Q: The target is a bacterial single-stranded DNA-binding protein, with this sequence: MLNKAMLIGRLGAAPEIRYTQSGIPVATFQIATNERWTNKDGGKEERTEWHRIVVWNQLAEICEKHLNKGKLVYIEGPIRTREYQDKEGNTKRITEVVARNMQMLDRAGDGRKEEVPPPAEDDIPF

The starting design is a 93-residue minibinder: SLPLYNLFKKMRKGSEGFVETALSPAQKKEVNALMDRVEADFTPRNVAALISALEKIQRENKGMTPAQAWHLPDMIGPLNYIRDELEDEEAAQ

Modelled complex:
Amino acid sequence: MLNKAMLIGRLGAAPEIRYTQSGIPVATFQIATNERWTNKDGGKEERTEWHRIVVWNQLAEICEKHLNKGKLVYIEGPIRTREYQDKEGNTKRITEVVARNMQMLDRAGDGRKEEVPPPAEDDIPF
Amino acid sequence: SLPLYNLFKKMRKGSEGFVETALSPAQKKEVNALMDRVEADFTPRNVAALISALEKIQRENKGMTPAQAWHLPDMIGPLNYIRDELEDEEAAQ
Repeated sequence: MLNKAMLIGRLGAAPEIRYTQSGIPVATFQIATNERWTNKDGGKEERTEWHRIVVWNQLAEICEKHLNKGKLVYIEGPIRTREYQDKEGNTKRITEVVARNMQMLDRAGDGRKEEVPPPAEDDIPF
Repeated sequence: SLPLYNLFKKMRKGSEGFVETALSPAQKKEVNALMDRVEADFTPRNVAALISALEKIQRENKGMTPAQAWHLPDMIGPLNYIRDELEDEEAAQ
């Protein structure tokens, strides 16, 4: 069995880091990927997909220290789907990539920013 | 590996209060037995069994305040990370 996502995209905001109750670091951020194509009528179309990234342990601290809005990164890791309760008690599902590998692809200062803001992530544990 | 084992023990120690106070007697007994099994035989299979038990508790969510229930992601997240790393170590052998 294989569960591996590989993504190249740009951060929508700086990573947020927290420490679990046991003191284990976890960082979260979102990256945008863009698709562009020509439809059957010759028109240009574009779609932006946002991916929630979760990073544990030492790599979490590396991400928080070095990544910021607009940074281009390579992310690799398994896809996980989990449930959580929002503040109204509704069960929600979230799909995330748990990064096991991260590589910065920009030279320092080369970040390009996306105009579309990332989705809001209220009350998600982490 | 020893770093992953130490991470498991760190998670276990940090979750002791939750296990002792928020879980029913039956849940506490099962979780502690599974934790003991992971410590005695540190394999992806034994970690996965512990994850499954915790996920069941999370789905049932009986008698816990929202604050108590948030402990479960703090346990399940690191355990998933540990299991995945252990699986990679086994595949590399």

How does it sit?

A: The structures and outcomes here all come from structure prediction, with no binding measured. From the binder's first helix, Leu7, Lys10 and Met11 meet the target around Ser22, Gly23 and Ile24. On its fourth helix, Pro78 and Tyr81 lie against target Trp56, while Asp74, Asp84, Glu85 and Asp88 form salt bridges with the target's Arg18, Arg80 and Arg100. Each variant is built on the incumbent, the best design so far, and compared with it.

Q: Take binder His71 to Arg with Glu85 to Ser. His71 hydrogen-bonds to target Gln21, and Glu85 pairs with target Arg100. Is this a predicted gain or loss for binding?

A: Seemingly a loss. Arg71 keeps the hydrogen bond, but Ser85 only grazes Arg100. The missing salt bridge is a plausible cause, though the two replacements cannot be judged separately.

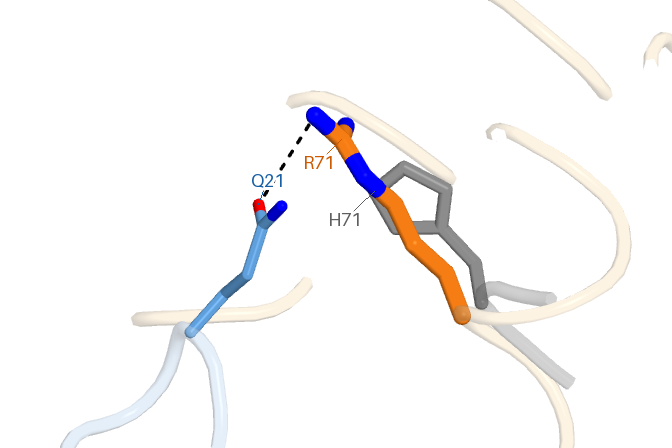
His71 to Arg beside target Gln21, with the old side chain gray, the new one orange and target residues blue. Each close-up shows one of several predicted models, with close polar atoms joined by dashes; the description keeps to bonds found in a majority of the models.

Q: Binder Pro78 rests on target Ile24 and Trp56. Is the Pro78 to Tyr variant predicted to bind more tightly than the incumbent?

A: No, less tightly. Tyrosine reaches the same residues, but the binder shifts, its Leu7 leaving target Ile24 and its Lys10 leaving target Gly23. The ring is probably too bulky for this spot.

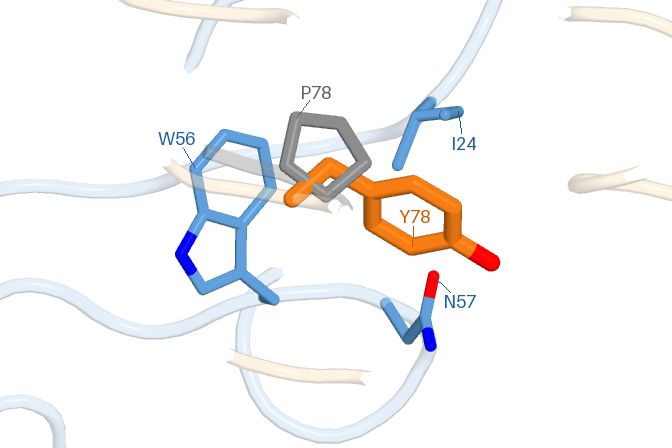
Pro78 to Tyr with target Ile24, Trp56 and Asn57.

Q: Binder Asp74 pairs with target Arg18, touches Thr20 and hydrogen-bonds to the Gln21 backbone. Quick check on Asp74 to Arg: predicted gain, loss or wash?

A: A large loss. The prediction no longer places the binder with any confidence. Removing the partner of Arg18 and putting a positive charge in its place likely undoes an important anchor.

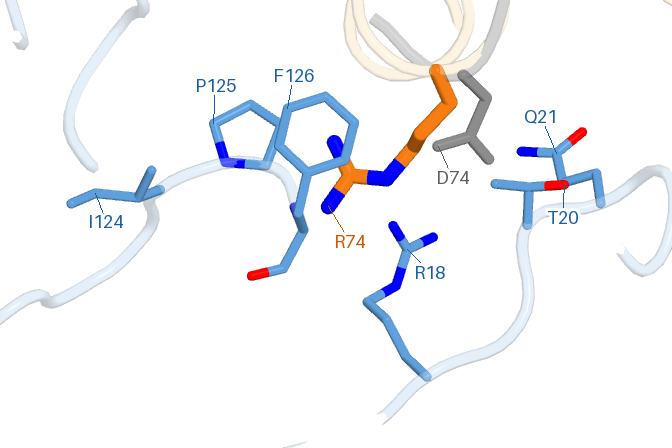
Asp74 to Arg, laid onto the earlier design's pose, near target Arg18, Thr20 and Gln21.

Q: Binder Gln68 has no lasting hold on the target, and Trp70 leans on target Pro125. Is Gln68 to Glu with Trp70 to Gln expected to help or hurt binding?

A: Seemingly it helps, and this variant becomes the incumbent. Glu68 still makes no stable contact, Gln70 only brushes target Arg18, Pro125 and Phe126, and binder Tyr81 slips off target Trp56. These contacts don't explain the gain, and neither replacement can be credited alone.

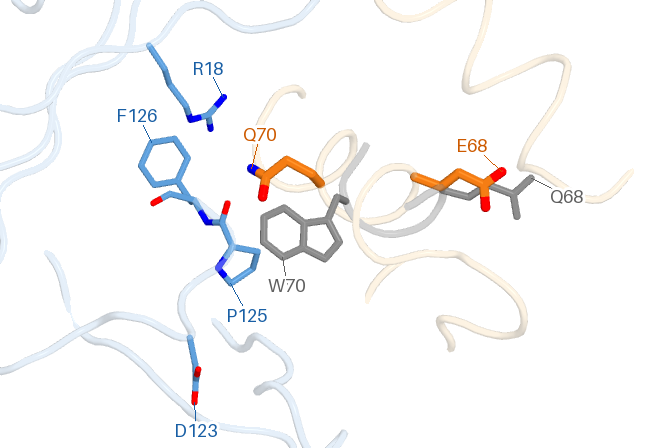
Trp70 to Gln and Gln68 to Glu, with target Arg18, Asp123, Pro125 and Phe126.

Q: In this incumbent, binder Asp74 still engages target Arg18 and Thr20. Does Asp74 to Trp tighten the modelled binding?

A: No, it weakens it greatly. Tryptophan spreads over target Arg18, Thr20, Val26, Pro125 and Phe126, but the salt bridge is gone, the binder moves, and its Lys10 loses target Gly23. Extra surface apparently cannot substitute for the charge pair.

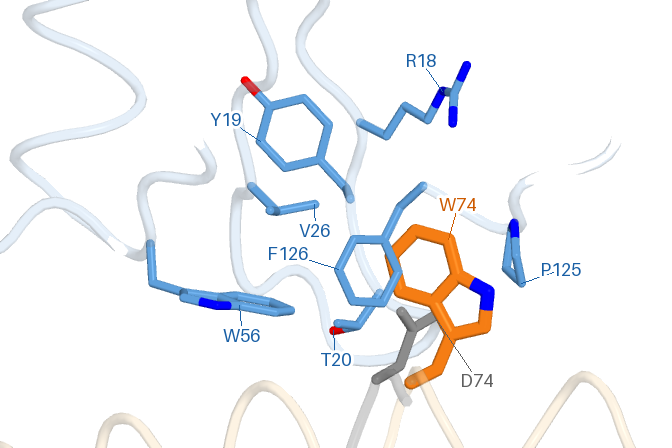
Asp74 to Trp among target Arg18, Thr20, Val26, Pro125 and Phe126.

Q: Binder Tyr81 now just skims target Asn57. Tyr81 to Phe: gain, loss or wash in the prediction?

A: A wash, so tyrosine stays. Phenylalanine skims Asn57 in the same way, which suggests the hydroxyl contributes little here.

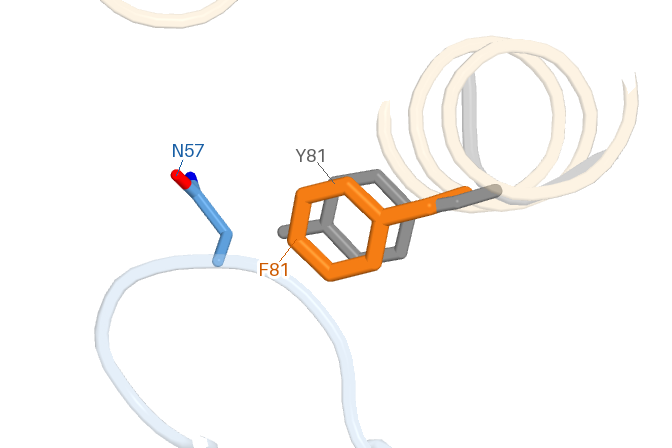
Tyr81 to Phe beside target Asn57.

Q: Binder Glu85 has its salt bridge to target Arg100. Which way does Glu85 to Lys move predicted binding?

A: Seemingly toward a loss. Lys85 finds no lasting partner, and the bridge from binder Asp84 to target Arg80 disappears too. Together with the earlier serine variant, this suggests that the position needs an acid facing Arg100.

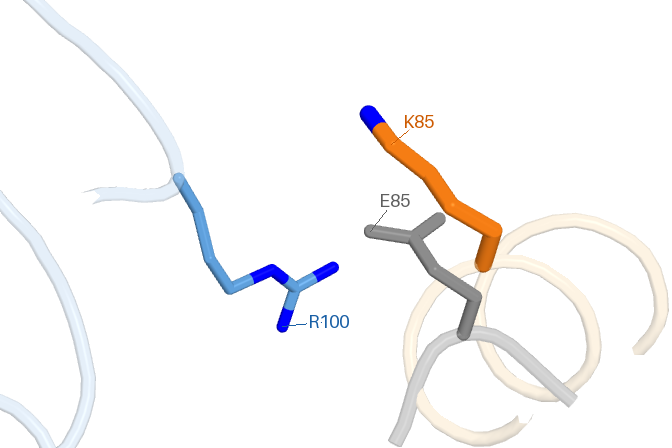
Glu85 to Lys near target Arg100.

Q: Binder Asp84 pairs with target Arg80 and lies against Arg100. Is Asp84 to Asn expected to bind more tightly?

A: No, far less tightly. Asn84 still hydrogen-bonds to Arg80, but the salt bridge is lost. Asparagine is nearly the same shape as aspartate, so the charge itself is probably what matters between these arginines.

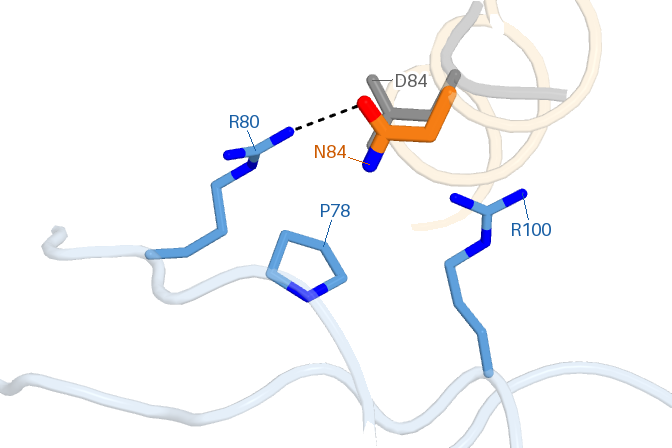
Asp84 to Asn with target Pro78, Arg80 and Arg100.

Q: Binder Gly77 makes only glancing contact with target Trp56. What is the predicted call on Gly77 to Glu: gain, loss or wash?

A: Loss. Glu77 forms a salt bridge with target Arg18 and lies against Trp56, so the contacts alone don't account for it. One possibility is that a long, charged side chain is costly to fit where glycine allows a close approach.

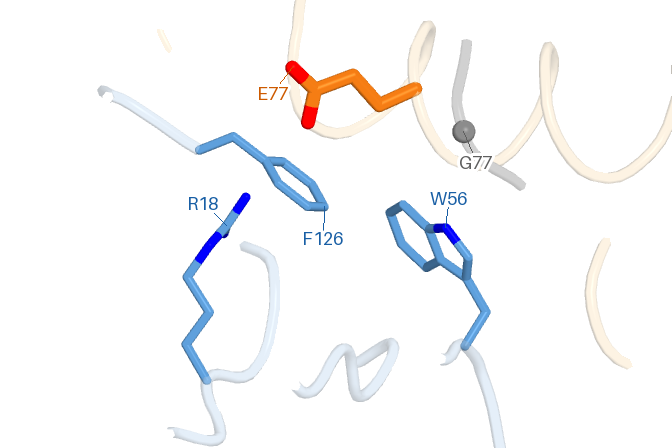
Gly77 to Glu with target Arg18, Trp56 and Phe126.

Q: Binder Leu7 touches target Ile24 and Asn57, while Met11 touches Ile24 and makes a backbone hydrogen bond to Ser22. Is Leu7 to Arg with Met11 to Gln a computed gain or loss?

A: Seemingly a large loss. Gln11 preserves the methionine's contacts, but Arg7 leaves Ile24 and scarcely reaches Asn57. Binder Lys10 also loses target Gly23, and Asp88 its bridge to Arg100. Losing leucine's hydrophobic contact may be responsible, although the glutamine could contribute.

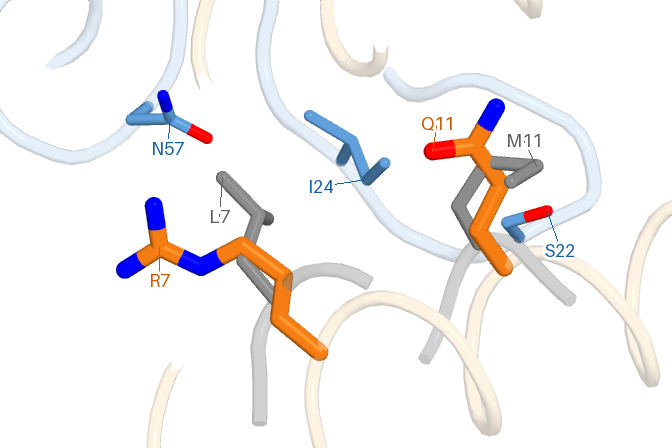
Met11 to Gln and Leu7 to Arg, with target Ser22, Ile24 and Asn57.

Q: Binder Asn80 lightly brushes target Arg80. Does Asn80 to Gln give tighter predicted binding?

A: No, about as tight, and asparagine stays. The longer amide also just brushes the arginine, so it seems to offer nothing new.

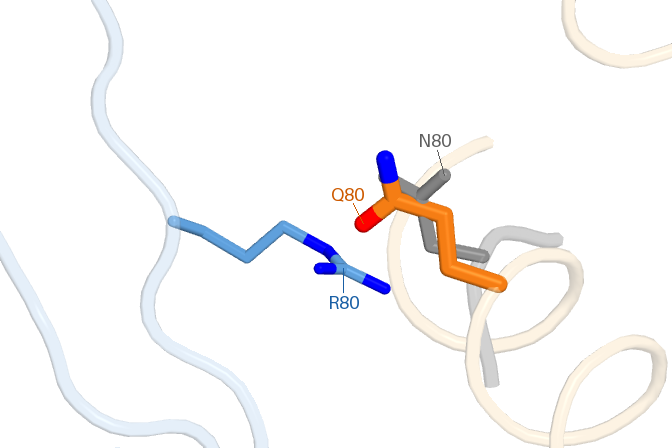
Binder Asn80 to Gln beside target Arg80.

Q: Binder Lys10 hydrogen-bonds to the backbone of target Gly23 and lies along Gly23 and Ile24, while Asn80 has that light touch on target Arg80. Lys10 to Val with Asn80 to Asp: predicted gain, loss or wash?

A: A large loss. Asp80 gains a salt bridge with Arg80, while Val10 touches target Ser22 and Ile24 but gives up the Gly23 hydrogen bond. That lost bond is the likelier culprit, but this pair cannot establish it.

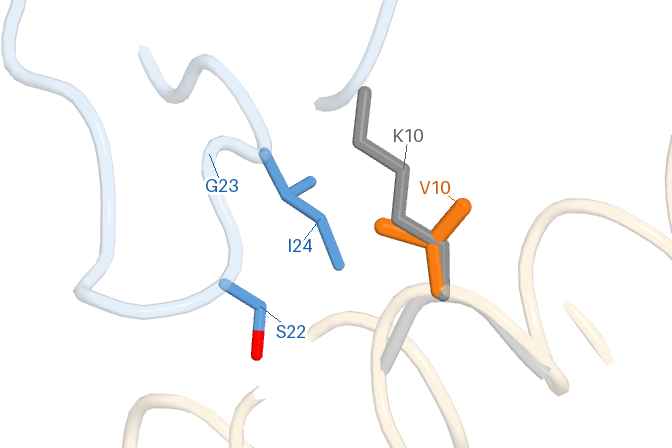
Lys10 to Val with target Ser22, Gly23 and Ile24.

Q: Back at binder Pro78, against target Ile24 and Trp56, is Pro78 to Leu a gain or a loss for modelled binding?

A: Seemingly a gain, making this the new incumbent. Leu78 meets the same residues, and binder Tyr81 settles back onto Trp56. An aliphatic side chain probably fits this hydrophobic patch without tyrosine's bulk, and removing proline may also steady the helix.

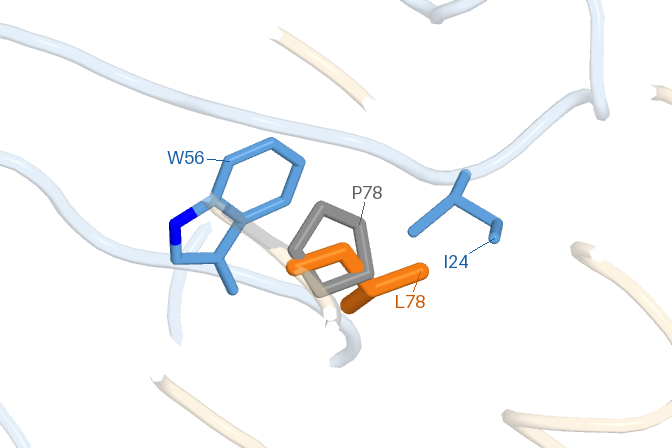
Pro78 to Leu against target Ile24 and Trp56.

Q: Binder Leu7 sits against target Ile24 and Asn57. Is Leu7 to Met predicted to hold the target more tightly?

A: No, less tightly. Met7 keeps Asn57 but loses Ile24, the same contact the arginine lost. Being hydrophobic seems insufficient, and leucine's branched shape may be what reaches Ile24.

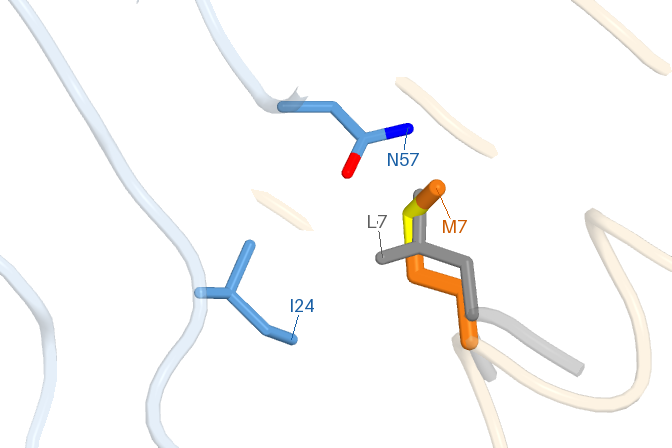
Leu7 to Met with target Ile24 and Asn57.

Q: Binder Asp74 remains paired with target Arg18 and touches Thr20. Quick check on Asp74 to Phe: expected gain, loss or wash?

A: A large loss. The ring contacts target Thr20, Val26 and Phe126 but offers Arg18 no counter-charge. Arginine, tryptophan and phenylalanine all remove that salt bridge, which is the simplest explanation for their shared result.

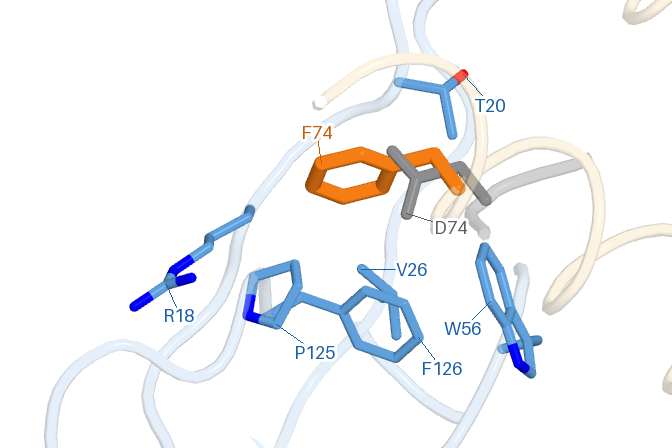
Asp74 to Phe among target Arg18, Thr20, Val26 and Phe126.

Q: Binder Lys10 still lies along target Gly23 and Ile24, hydrogen-bonded to the Gly23 backbone. Is Lys10 to Ala by itself a predicted gain or loss?

A: Seemingly a large loss, with no reliable placement of the binder. Lysine's long chain and hydrogen bond probably secure the first helix. This strengthens the suspicion that valine caused the earlier pair's decline.

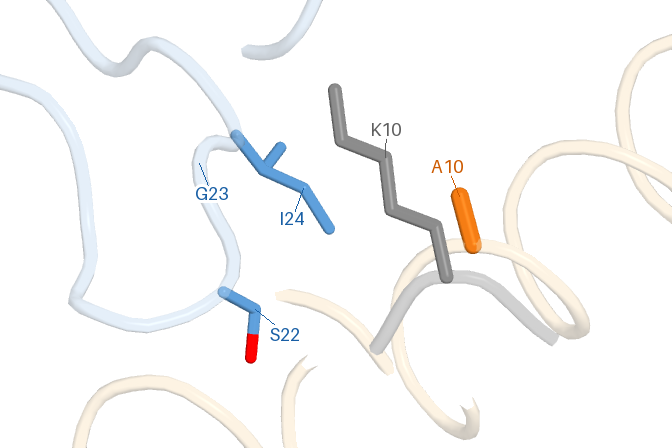
Lys10 to Ala near target Ser22, Gly23 and Ile24.

Q: Binder Pro73 has no consistent target contact in the incumbent. Does Pro73 to Gln bind more tightly in the prediction?

A: Yes, more tightly, and it takes over as incumbent. Gln73 reaches target Arg82 and Phe126. The longer side chain likely extends the interface, and losing a helical proline may help as well.

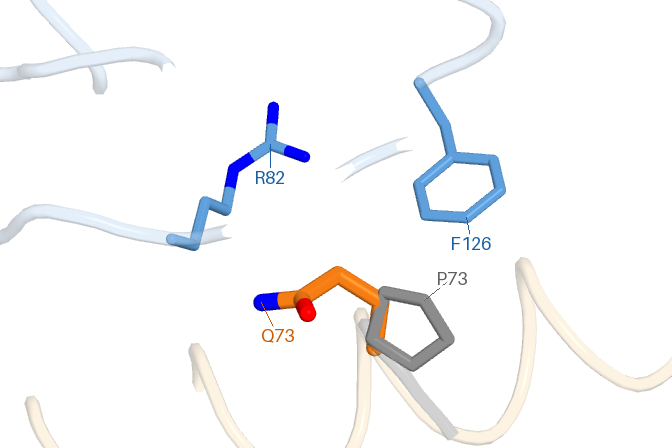
Pro73 to Gln with target Arg82 and Phe126.

Q: Binder Leu78 rests on target Ile24 and Trp56. Leu78 to Val: computed gain, loss or wash?

A: Wash, so leucine is retained. Val78 touches the same residues, while binder Tyr81 trades target Arg100 for Asn57. The patch appears to accept either aliphatic side chain.

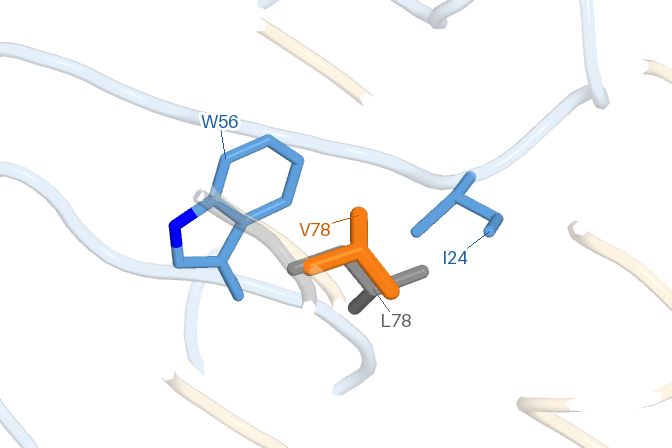
Leu78 to Val against target Ile24 and Trp56.

Q: Which design comes out best overall?

A: The one carrying Gln68 to Glu, Trp70 to Gln, Pro73 to Gln and Pro78 to Leu. It is predicted to bind far better than the start, and its interface is modelled with confidence.

Its sequence is: SLPLYNLFKKMRKGSEGFVETALSPAQKKEVNALMDRVEADFTPRNVAALISALEKIQRENKGMTPAEAQHLQDMIGLLNYIRDELEDEEAAQ

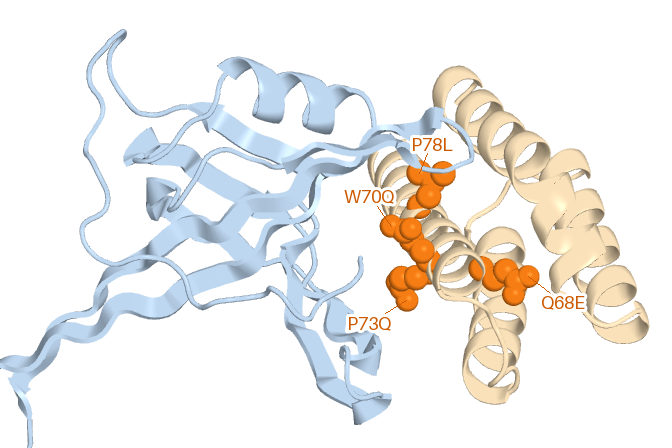
The whole final complex, with the target pale blue, the binder pale orange and the side chains that differ from the start as orange spheres.

Q: What does this target want from a binder?

A: The predictions favor acids facing its arginines: binder Asp74 at Arg18, Asp84 at Arg80, and Glu85 at Arg100, where Asp88 also pairs but is never varied. On the first helix, they favor Lys10 bonding to the target's Gly23 backbone and Leu7 against Ile24. Binder position 78 suits leucine or valine over target Ile24 and Trp56, and position 73 suits glutamine reaching target Arg82 and Phe126. Glu68 and Gln70 are supported only as a pair, while position 80 accepts either amide and position 81 either tyrosine or phenylalanine.

The predictions argue against neutralizing or reversing the acids at 74, 84 and 85, shortening Lys10, swapping Leu7 for methionine, or putting tyrosine at 78. They also favor leaving Gly77 alone over adding glutamate, even though it brings a new salt bridge.